Reading a nanobody's grip on a bacterial domain, one replacement at a time

The target is a DUF2171 domain-containing protein from Methylovorus, possibly one domain of a longer chain. DUF marks a domain of unknown function. The structures described here are computed, and so is every verdict on whether a change helps, hurts or leaves binding alone; nothing was measured.

Target sequence: MSVSHAILPGMPVLSAQNTKVGTVDGLEGTNLIKLTKDEQGQHHYIPKDWVASTDNAEVKLSCDEKRAVSEWLTQPN

The site is mostly loop. One stretch runs from V3 to P9 and leads into strand residues G10 and M11; another spans D54 to A57. Strand residues T23, V24, D25 and L27 lie alongside, with T36 and K48 at the margins. Much of this surface is nonpolar, but D25 is acidic, and exposed backbone offers hydrogen bonds.

The binder is a nanobody of 122 residues, numbered sequentially along the chain.

Starting binder sequence: QVQLQESGGGSVQAGGSLTLSCAASGYTIKDYSAGWFRQAPGKENEGVAAIYPDGVSTTYADSVKGRFTISRDNAKDTVYLRMNSLKPEDTAIYYCASARLSYSGSDYEMYWGQGTQVTVSS

The predicted pose of the binder on its target:
Amino acid sequence: MSVSHAILPGMPVLSAQNTKVGTVDGLEGTNLIKLTKDEQGQHHYIPKDWVASTDNAEVKLSCDEKRAVSEWLTQPN
Amino acid sequence: QVQLQESGGGSVQAGGSLTLSCAASGYTIKDYSAGWFRQAPGKENEGVAAIYPDGVSTTYADSVKGRFTISRDNAKDTVYLRMNSLKPEDTAIYYCASARLSYSGSDYEMYWGQGTQVTVSS
């Protein structure tokens, strides 16, 4: 399992269908990507394992948006 | 005034090595994450490697692991990509980028270089 890509702050995070899930704030620990605050001021965290590519300076996920939102974390585990 | 400038590109035979440099001017790079992207003709711009301000949080594309090493020298405001065991498939224009969350935490600064060509002959 090697999902290492170039993940930088400010890159958009897109679902497998290219809908916007969030924006990279940074890395959290060894396994998580921290997303910028949403409209409620909440950070969310997604596994790096979800990243399918970082082509075109975009973090493209392997899952759809509904799954990402249903499974993302509100604080690091 | 803020600028990233890549250097170190060129032509090399397969199996050879090159080291790319990315020098920041107009700011200090120590608070920025930095990375390398590459684009071969007719292909998507691919993320190659990234390094965070701590100097140890790094990521690499699967295609370059074990062959490429990203590093930084904050005293020189420079980021490096050491490329060993080069293959023709590594032929591309390599772009440097740096990025950080602004002081307030609500904005992002992201800067790009203009690219440097790497050509690997079989």

In the starting model, CDR1 residue S33 and CDR3 residue A99 touch the target's P9. CDR2 residue Y52 reaches I7, P9, G26 and L27, while CDR3 residues Y108 and M110 meet G10 and L8. Framework residues E44 and N45 hydrogen-bond to N56. This design is the first incumbent, and every step below is compared with the incumbent of its moment.

Q: The first step combines V56I in CDR2 with A99S and M110F in CDR3. V56 has no steady contact with the target, A99 sits against P9, and M110 rests on L8. What do a hydroxyl at 99 and an aromatic ring at 110 do?

A: The new design comes out ahead in the prediction and becomes the incumbent, carrying all three replacements. S99 now hydrogen-bonds to the backbone of P9, and F110 covers both L8 and M11. I56 still makes no steady contact. The added bond and wider nonpolar cover probably help, though their shares cannot be separated.

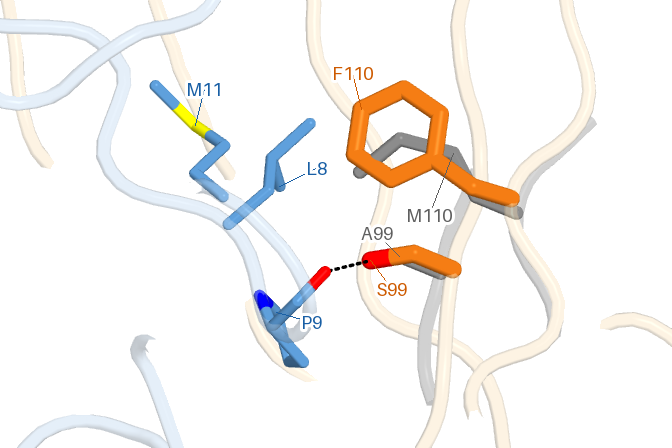
Close-up of M110F and A99S, with the old side chains in gray, the new ones in orange and the target's L8, P9 and M11 in blue. Here and below, any dashes link polar atoms that lie close in one sampled model; only those that persist from model to model count as bonds in the text.

Q: Next come T58R in CDR2 and S99M in CDR3. T58 has no steady contact, while S99 holds the backbone of P9. Can a long, greasy side chain replace that small polar one?

A: Predicted affinity decreases sharply, and the incumbent stays. The model gives no trustworthy placement for the variant, so its contacts cannot be read. Methionine has no hydroxyl to keep the bond to P9, which may contribute; the effect of R58 is not isolated.

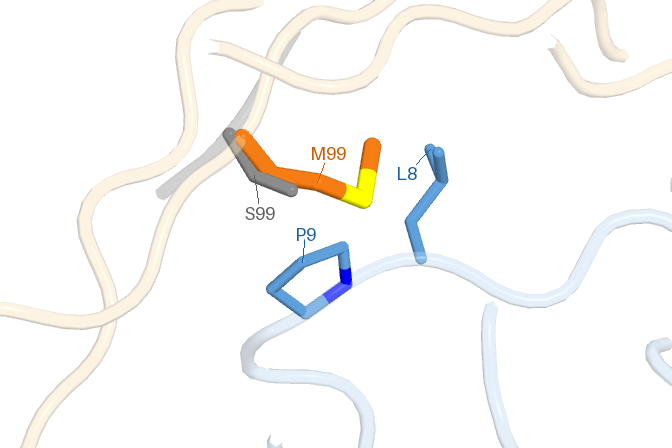
Close-up of S99M laid onto the earlier design's pose, with the target's L8 and P9.

Q: This step pairs A34S in CDR1 with T58V in CDR2. A34 only grazes the target's L8, and T58 makes no steady contact. Do two such small replacements matter?

A: They do: the variant is far inferior by the score, and the incumbent is unchanged. Yet S34 still just grazes L8, and V58 touches nothing steadily. The contacts do not explain the drop.

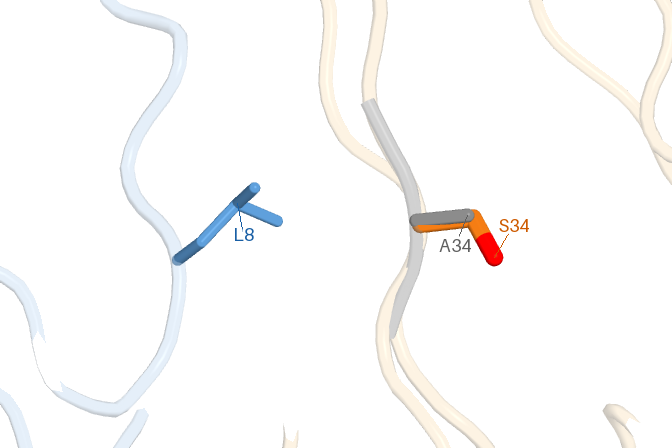
Close-up of A34S beside the target's L8.

Q: Now S33T in CDR1 joins S99L and L101P in CDR3. S33 rests on P9, S99 hydrogen-bonds to the backbone of P9, and L101 lies against D25 and T36. What follows when all three change?

A: The variant falls far behind in the prediction, so the incumbent holds its place. No reliable arrangement emerges from which to read new contacts. Leucine cannot make the hydrogen bond that S99 made, a plausible part of the loss, but any of the three could be responsible.

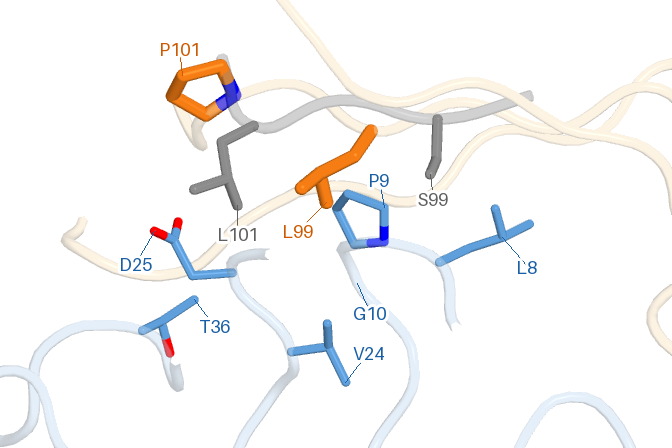
Close-up of S99L and L101P near the target's L8, P9, G10, V24, D25 and T36.

Q: Here S33M, S99W and F110V go in together. S33 sits on P9, S99 bonds to the P9 backbone, and F110 covers L8 and M11. Does moving the bulk from position 110 to positions 33 and 99 work?

A: By the score the result is much inferior, and the incumbent remains. The interface is not modelled with any certainty. Valine offers less nonpolar surface than phenylalanine to L8 and M11, which may be one cause among several.

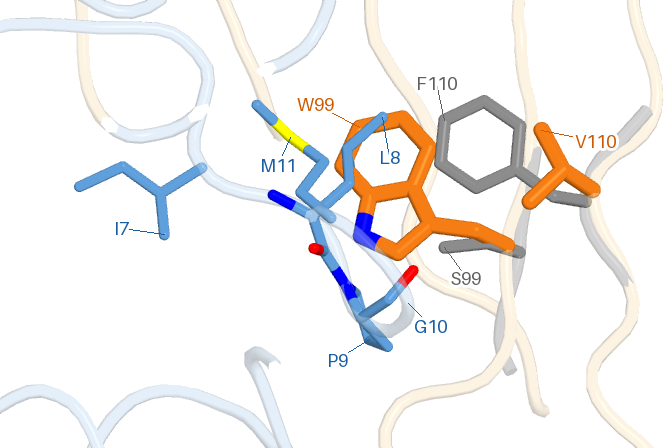
Close-up of S99W and F110V laid onto the earlier design's pose, with the target's I7, L8, P9, G10 and M11.

Q: The step is A50L in CDR2 plus Y108N in CDR3. A50 nestles against the target's A6 and L8, and Y108 lies on G10. Is there room for a larger side chain at 50, and can a small polar one serve at 108?

A: Predicted affinity drops by a wide margin; the incumbent is kept. The variant has no dependable pose. Asparagine lacks the aromatic ring that Y108 lays on G10, a likely handicap, although A50L may be as much to blame.

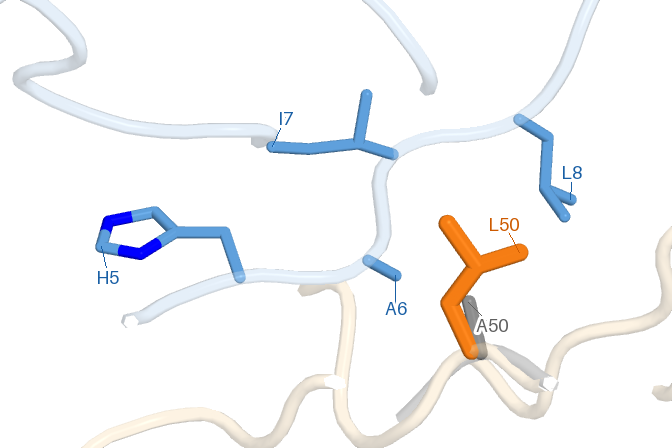
Close-up of A50L laid onto the earlier design's pose, with the target's H5, A6, I7 and L8.

Q: T58Y and S99L are tried as a pair. T58 still has no steady contact, and S99 still bonds to the backbone of P9. Does leucine at 99 fare differently in this company?

A: It does not: the pair trails the incumbent by a large distance in the prediction, and nothing is carried forward. Again the modelled placement is too uncertain to interpret. The missing hydroxyl at 99 fits the result, but Y58 could also contribute.

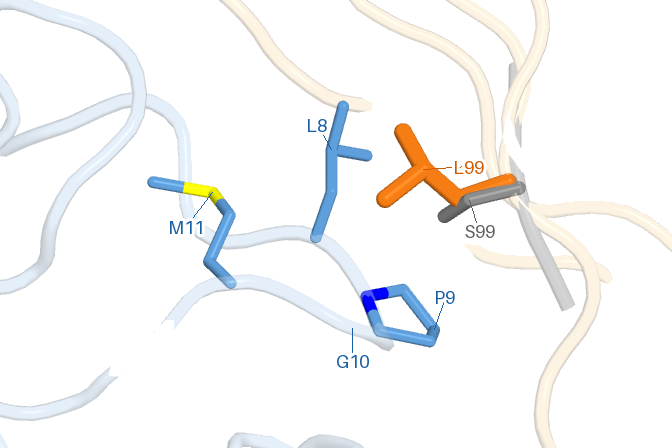
Close-up of S99L laid onto the earlier design's pose, with the target's L8, P9, G10 and M11.

Q: D31T in CDR1 accompanies Y52L in CDR2. D31 has no steady contact. Y52 hydrogen-bonds to the backbone of I7 and lies against I7, P9, G26 and L27. Is that tyrosine worth keeping?

A: The variant is superior by the score and becomes the incumbent, adding D31T and Y52L to the earlier replacements. L52 keeps only P9 and L27, and T31 touches nothing steadily. Elsewhere T59 gains contact with A6, and D62 hydrogen-bonds to S4, while F37 and A50 lose A6. Leucine's nonpolar side chain probably suits P9 and L27, but the wider rearrangement may matter as much.

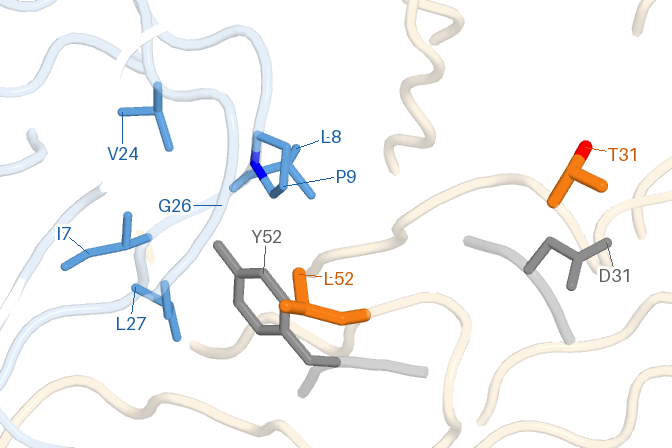
Close-up of Y52L and D31T, with the target's I7, L8, P9, V24, G26 and L27.

Q: From this incumbent, G35R in CDR1, L52T in CDR2 and Y108A in CDR3 are tried. G35 scarcely meets L8, and L52 covers P9 and L27. Y108 lies on P9, G10, D25 and T36 and hydrogen-bonds to D25 and its backbone. How much can be given up?

A: Not this much: predicted affinity decreases heavily, and the incumbent stands. No new contacts can be assigned with confidence. Alanine removes both the ring and the hydroxyl of Y108, a probable cost, with the other two replacements as possible partners.

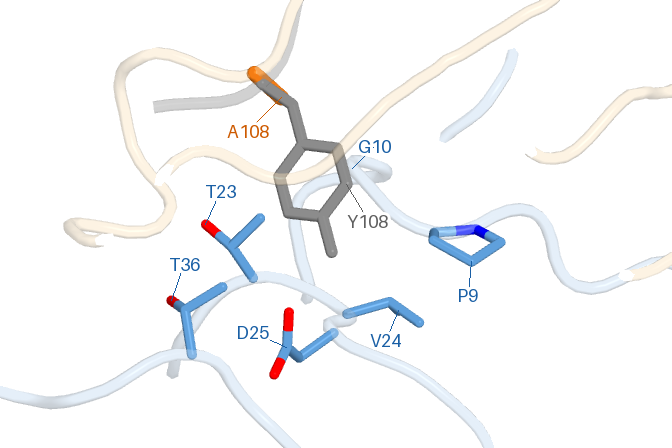
Close-up of Y108A laid onto the earlier design's pose, with the target's P9, G10, T23, V24, D25 and T36.

Q: S99A, L101P and F110E all fall in CDR3. S99 bonds to the P9 backbone, L101 now makes only slight contact with D25, and F110 covers L8, G10 and M11. Will this patch accept a negative charge at 110?

A: The design ends up far behind in the prediction, leaving the incumbent in place. Its pose is not resolved well enough to describe. Glutamate is charged where the target offers nonpolar L8 and M11, a likely mismatch, although S99A and L101P are not ruled out.

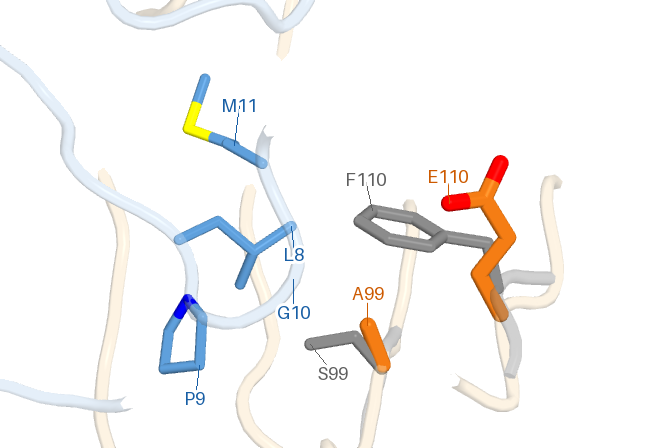
Close-up of F110E and S99A laid onto the earlier design's pose, with the target's L8, P9, G10 and M11.

Q: A34F in CDR1 meets S57T in CDR2. A34 has a marginal contact with L8, and S57 has no steady one. Does a large ring at 34 gain more of the target?

A: It gains nothing visible, and the variant is much inferior by the score; the incumbent continues. F34 still has only marginal contact with L8, while T57 newly touches L27. The listed contacts do not account for so large a loss.

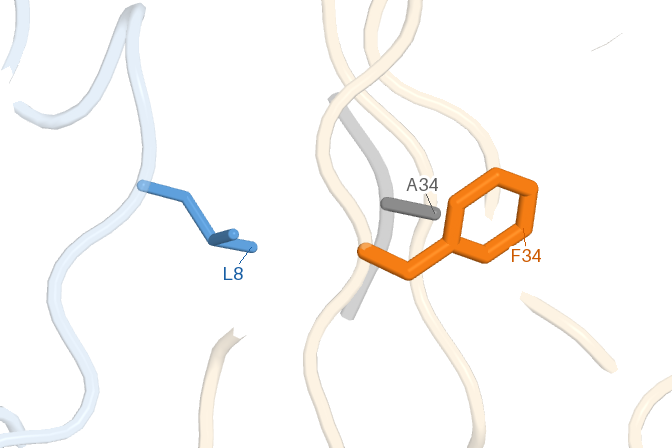
Close-up of A34F beside the target's L8.

Q: This step takes S33A, L101I and Y108W together. S33 rests on P9, and L101 makes a slight contact with D25. Y108 lies on P9, G10, D25 and T36, with hydrogen bonds to D25 and its backbone. Can tryptophan stand in for tyrosine?

A: Predicted affinity falls a long way, and the incumbent is retained. The binder shifts on the target: A33 meets A6, I101 reaches H5 and I7 with a backbone bond to H5, and W108 lies on I7 and L27. Tryptophan lacks tyrosine's hydroxyl, so losing the D25 bonds may matter, but the shift clouds any single cause.

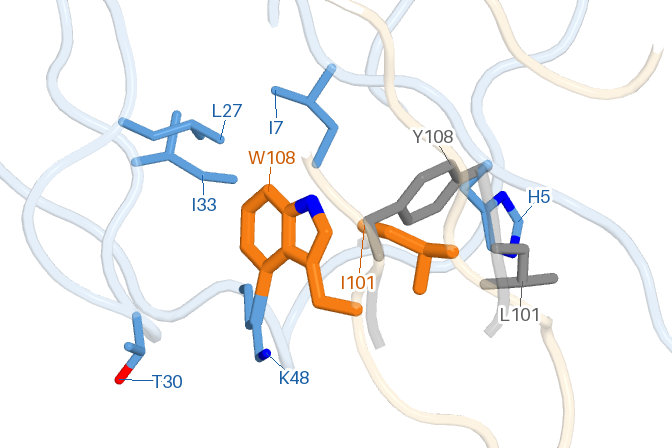
Close-up of Y108W and L101I, with the old binder laid onto the new pose and the target's H5, I7, L27, T30, I33 and K48.

Q: T59V in CDR2 is joined by L101R in CDR3. T59 touches A6 and hydrogen-bonds to the backbone of I7, while L101 only skims D25. Does a positive charge near D25 make up for a lost hydroxyl?

A: Not in this pairing, which lands far behind in the prediction; the incumbent is untouched. The modelled interface is unreliable. Valine cannot keep T59's hydrogen bond, a plausible reason, but the effect of R101 alone remains unknown.

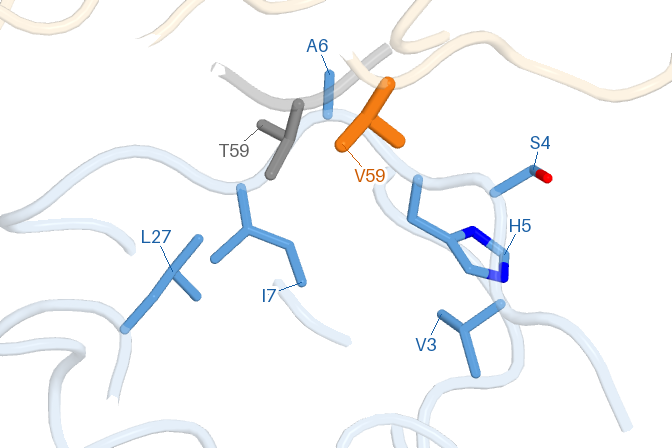
Close-up of T59V, with the target's V3, S4, H5, A6, I7 and L27.

Q: S33D, Y108S and F110L are now combined. S33 sits on P9, and Y108 contacts P9, G10, D25 and T36 and bonds to D25 and its backbone. F110 covers L8, G10 and M11. Can smaller side chains find another way to bind?

A: They find another pose, but it is inferior by the score, and the incumbent stays. D33 bonds to S4 and touches A6, S108 meets L27 and bonds to G29, and L110 rests on P9, G26 and L27. Losing both aromatic rings may weaken the original arrangement, though D33 also changes the chemistry.

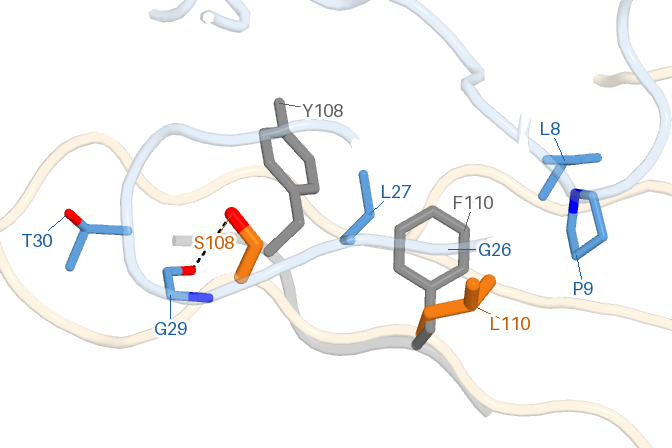
Close-up of Y108S and F110L, with the old binder laid onto the new pose and the target's L8, P9, G26, L27, G29 and T30.

Q: L101K and Y103P change two CDR3 positions. L101 has little contact with D25, and Y103 has no steady contact at all. What does lysine do here?

A: Predicted affinity increases, and this variant becomes the incumbent with both replacements added. K101 forms a salt bridge with D25, while P103 still touches nothing steadily. Opposite charges offer a natural explanation, although any indirect effect of P103 is not separated.

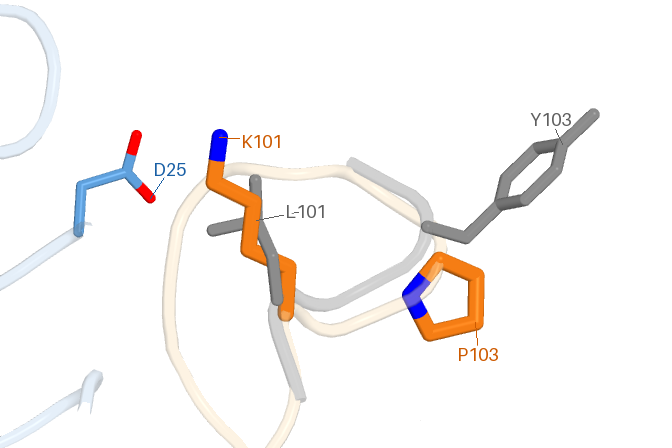
Close-up of L101K and Y103P near the target's D25.

Q: S99D and F110L are tried on the new incumbent. S99 hydrogen-bonds to the backbone of P9, and F110 covers L8, G10 and M11. Are an acid and a smaller nonpolar side chain acceptable substitutes?

A: The pair is inferior by a wide margin on the score, so neither is adopted. The model cannot place it with assurance. Aspartate brings a negative charge to a spot where a small neutral side chain served, which may hurt; L110 may add to the loss.

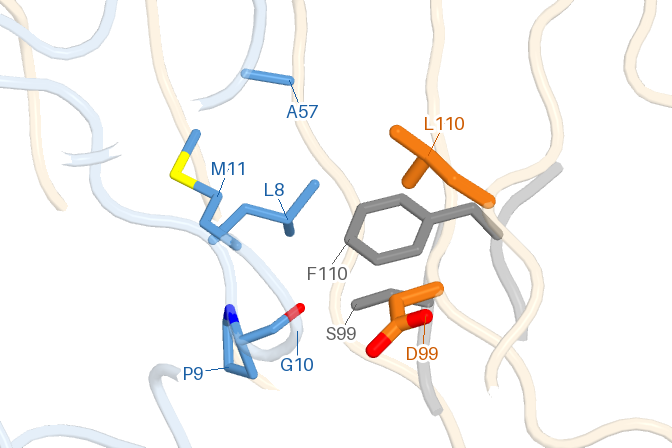
Close-up of F110L and S99D laid onto the earlier design's pose, with the target's L8, P9, G10, M11 and A57.

Q: S33F, T59H and F110Y come next. S33 rests on P9, T59 bonds to the backbone of I7, and F110 covers L8, G10 and M11. Is tyrosine close enough to phenylalanine at 110?

A: The combination drops well behind in the prediction, and the incumbent persists. No firm set of contacts is available. F33 is much bulkier than serine and may crowd the site near P9, but the step cannot judge F110Y by itself.

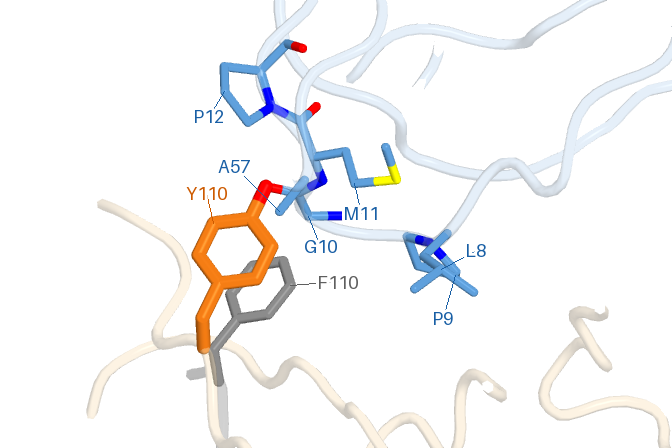
Close-up of F110Y, with the target's L8, P9, G10, M11, P12 and A57.

Q: A34G in CDR1 and Y108D in CDR3 form this step. A34 lightly contacts L8, and Y108 lies on P9 and G10 and hydrogen-bonds to D25. What happens when an acid faces an acid?

A: Predicted affinity decreases greatly, and the incumbent is unchanged. The variant's pose is too doubtful to read. Two negative charges near each other should repel, a likely contribution alongside the unknown effect of G34.

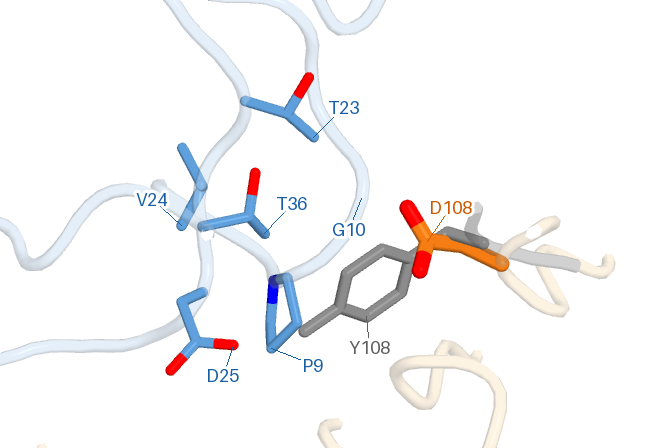
Close-up of Y108D, with the target's P9, G10, T23, V24, D25 and T36.

Q: S33K, S99V and Y108R are taken together. S33 and Y108 both rest on P9; Y108 also covers G10 and bonds to D25, while S99 bonds to the P9 backbone. Might arginine's positive charge suit D25 better than tyrosine?

A: The variant is far inferior by the score, and the incumbent survives. Its contacts cannot be established. Arginine lacks the aromatic ring that lies on P9 and G10, which may outweigh its charge, but K33 and V99 blur the picture.

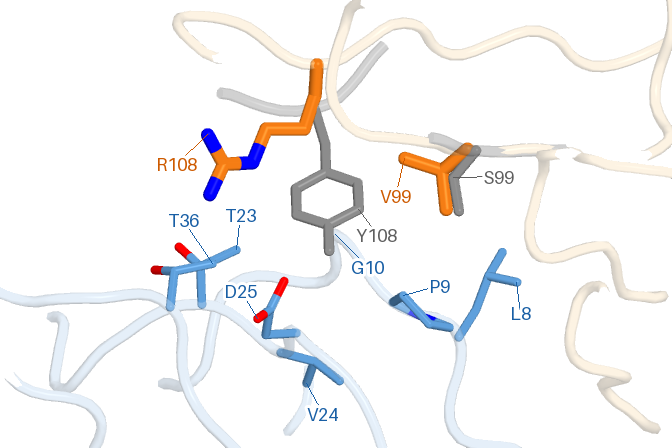
Close-up of Y108R and S99V laid onto the earlier design's pose, with the target's L8, P9, G10, T23, V24, D25 and T36.

The overall best is therefore the design that carries D31T, Y52L, V56I, A99S, L101K, Y103P and M110F. It is far superior to the start by the score, and its interface is modelled with confidence.

Final binder sequence: QVQLQESGGGSVQAGGSLTLSCAASGYTIKTYSAGWFRQAPGKENEGVAAILPDGISTTYADSVKGRFTISRDNAKDTVYLRMNSLKPEDTAIYYCASSRKSPSGSDYEFYWGQGTQVTVSS

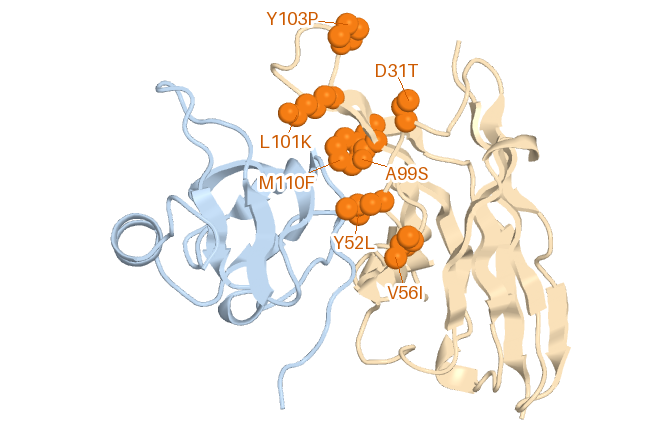
The whole final complex, with the target in pale blue, the binder in pale orange and the side chains that differ from the start as orange spheres.

What does this target want from a binder? Around P9, the predictions favor small, neutral serines at 33 and 99, with S99 bonding to the P9 backbone. Every substitute tried at either position falls behind, though always in company. Over L8, G10 and M11 they favor phenylalanine at 110; valine, leucine, glutamate and tyrosine all appear in losing combinations. Position 108 favors tyrosine, which pairs an aromatic ring on P9 and G10 with a hydrogen bond to D25. Leucine at 52 suits P9 and L27, and lysine at 101 can pair with acidic D25, while arginine there remains untested on its own.

Threonine at 59 is worth keeping for its bond to the backbone of I7, and alanine at 50 for its close fit against L8. The framework adds polar anchors that were never varied: E44 and N45 at N56, and Y60 and D62 along S4 and H5. The predictions advise against acids at 99, 108 and 110, and against trading away several contacts at once. They also urge caution at 34 and 58, where every combination tried loses even though the contacts there are slight or absent.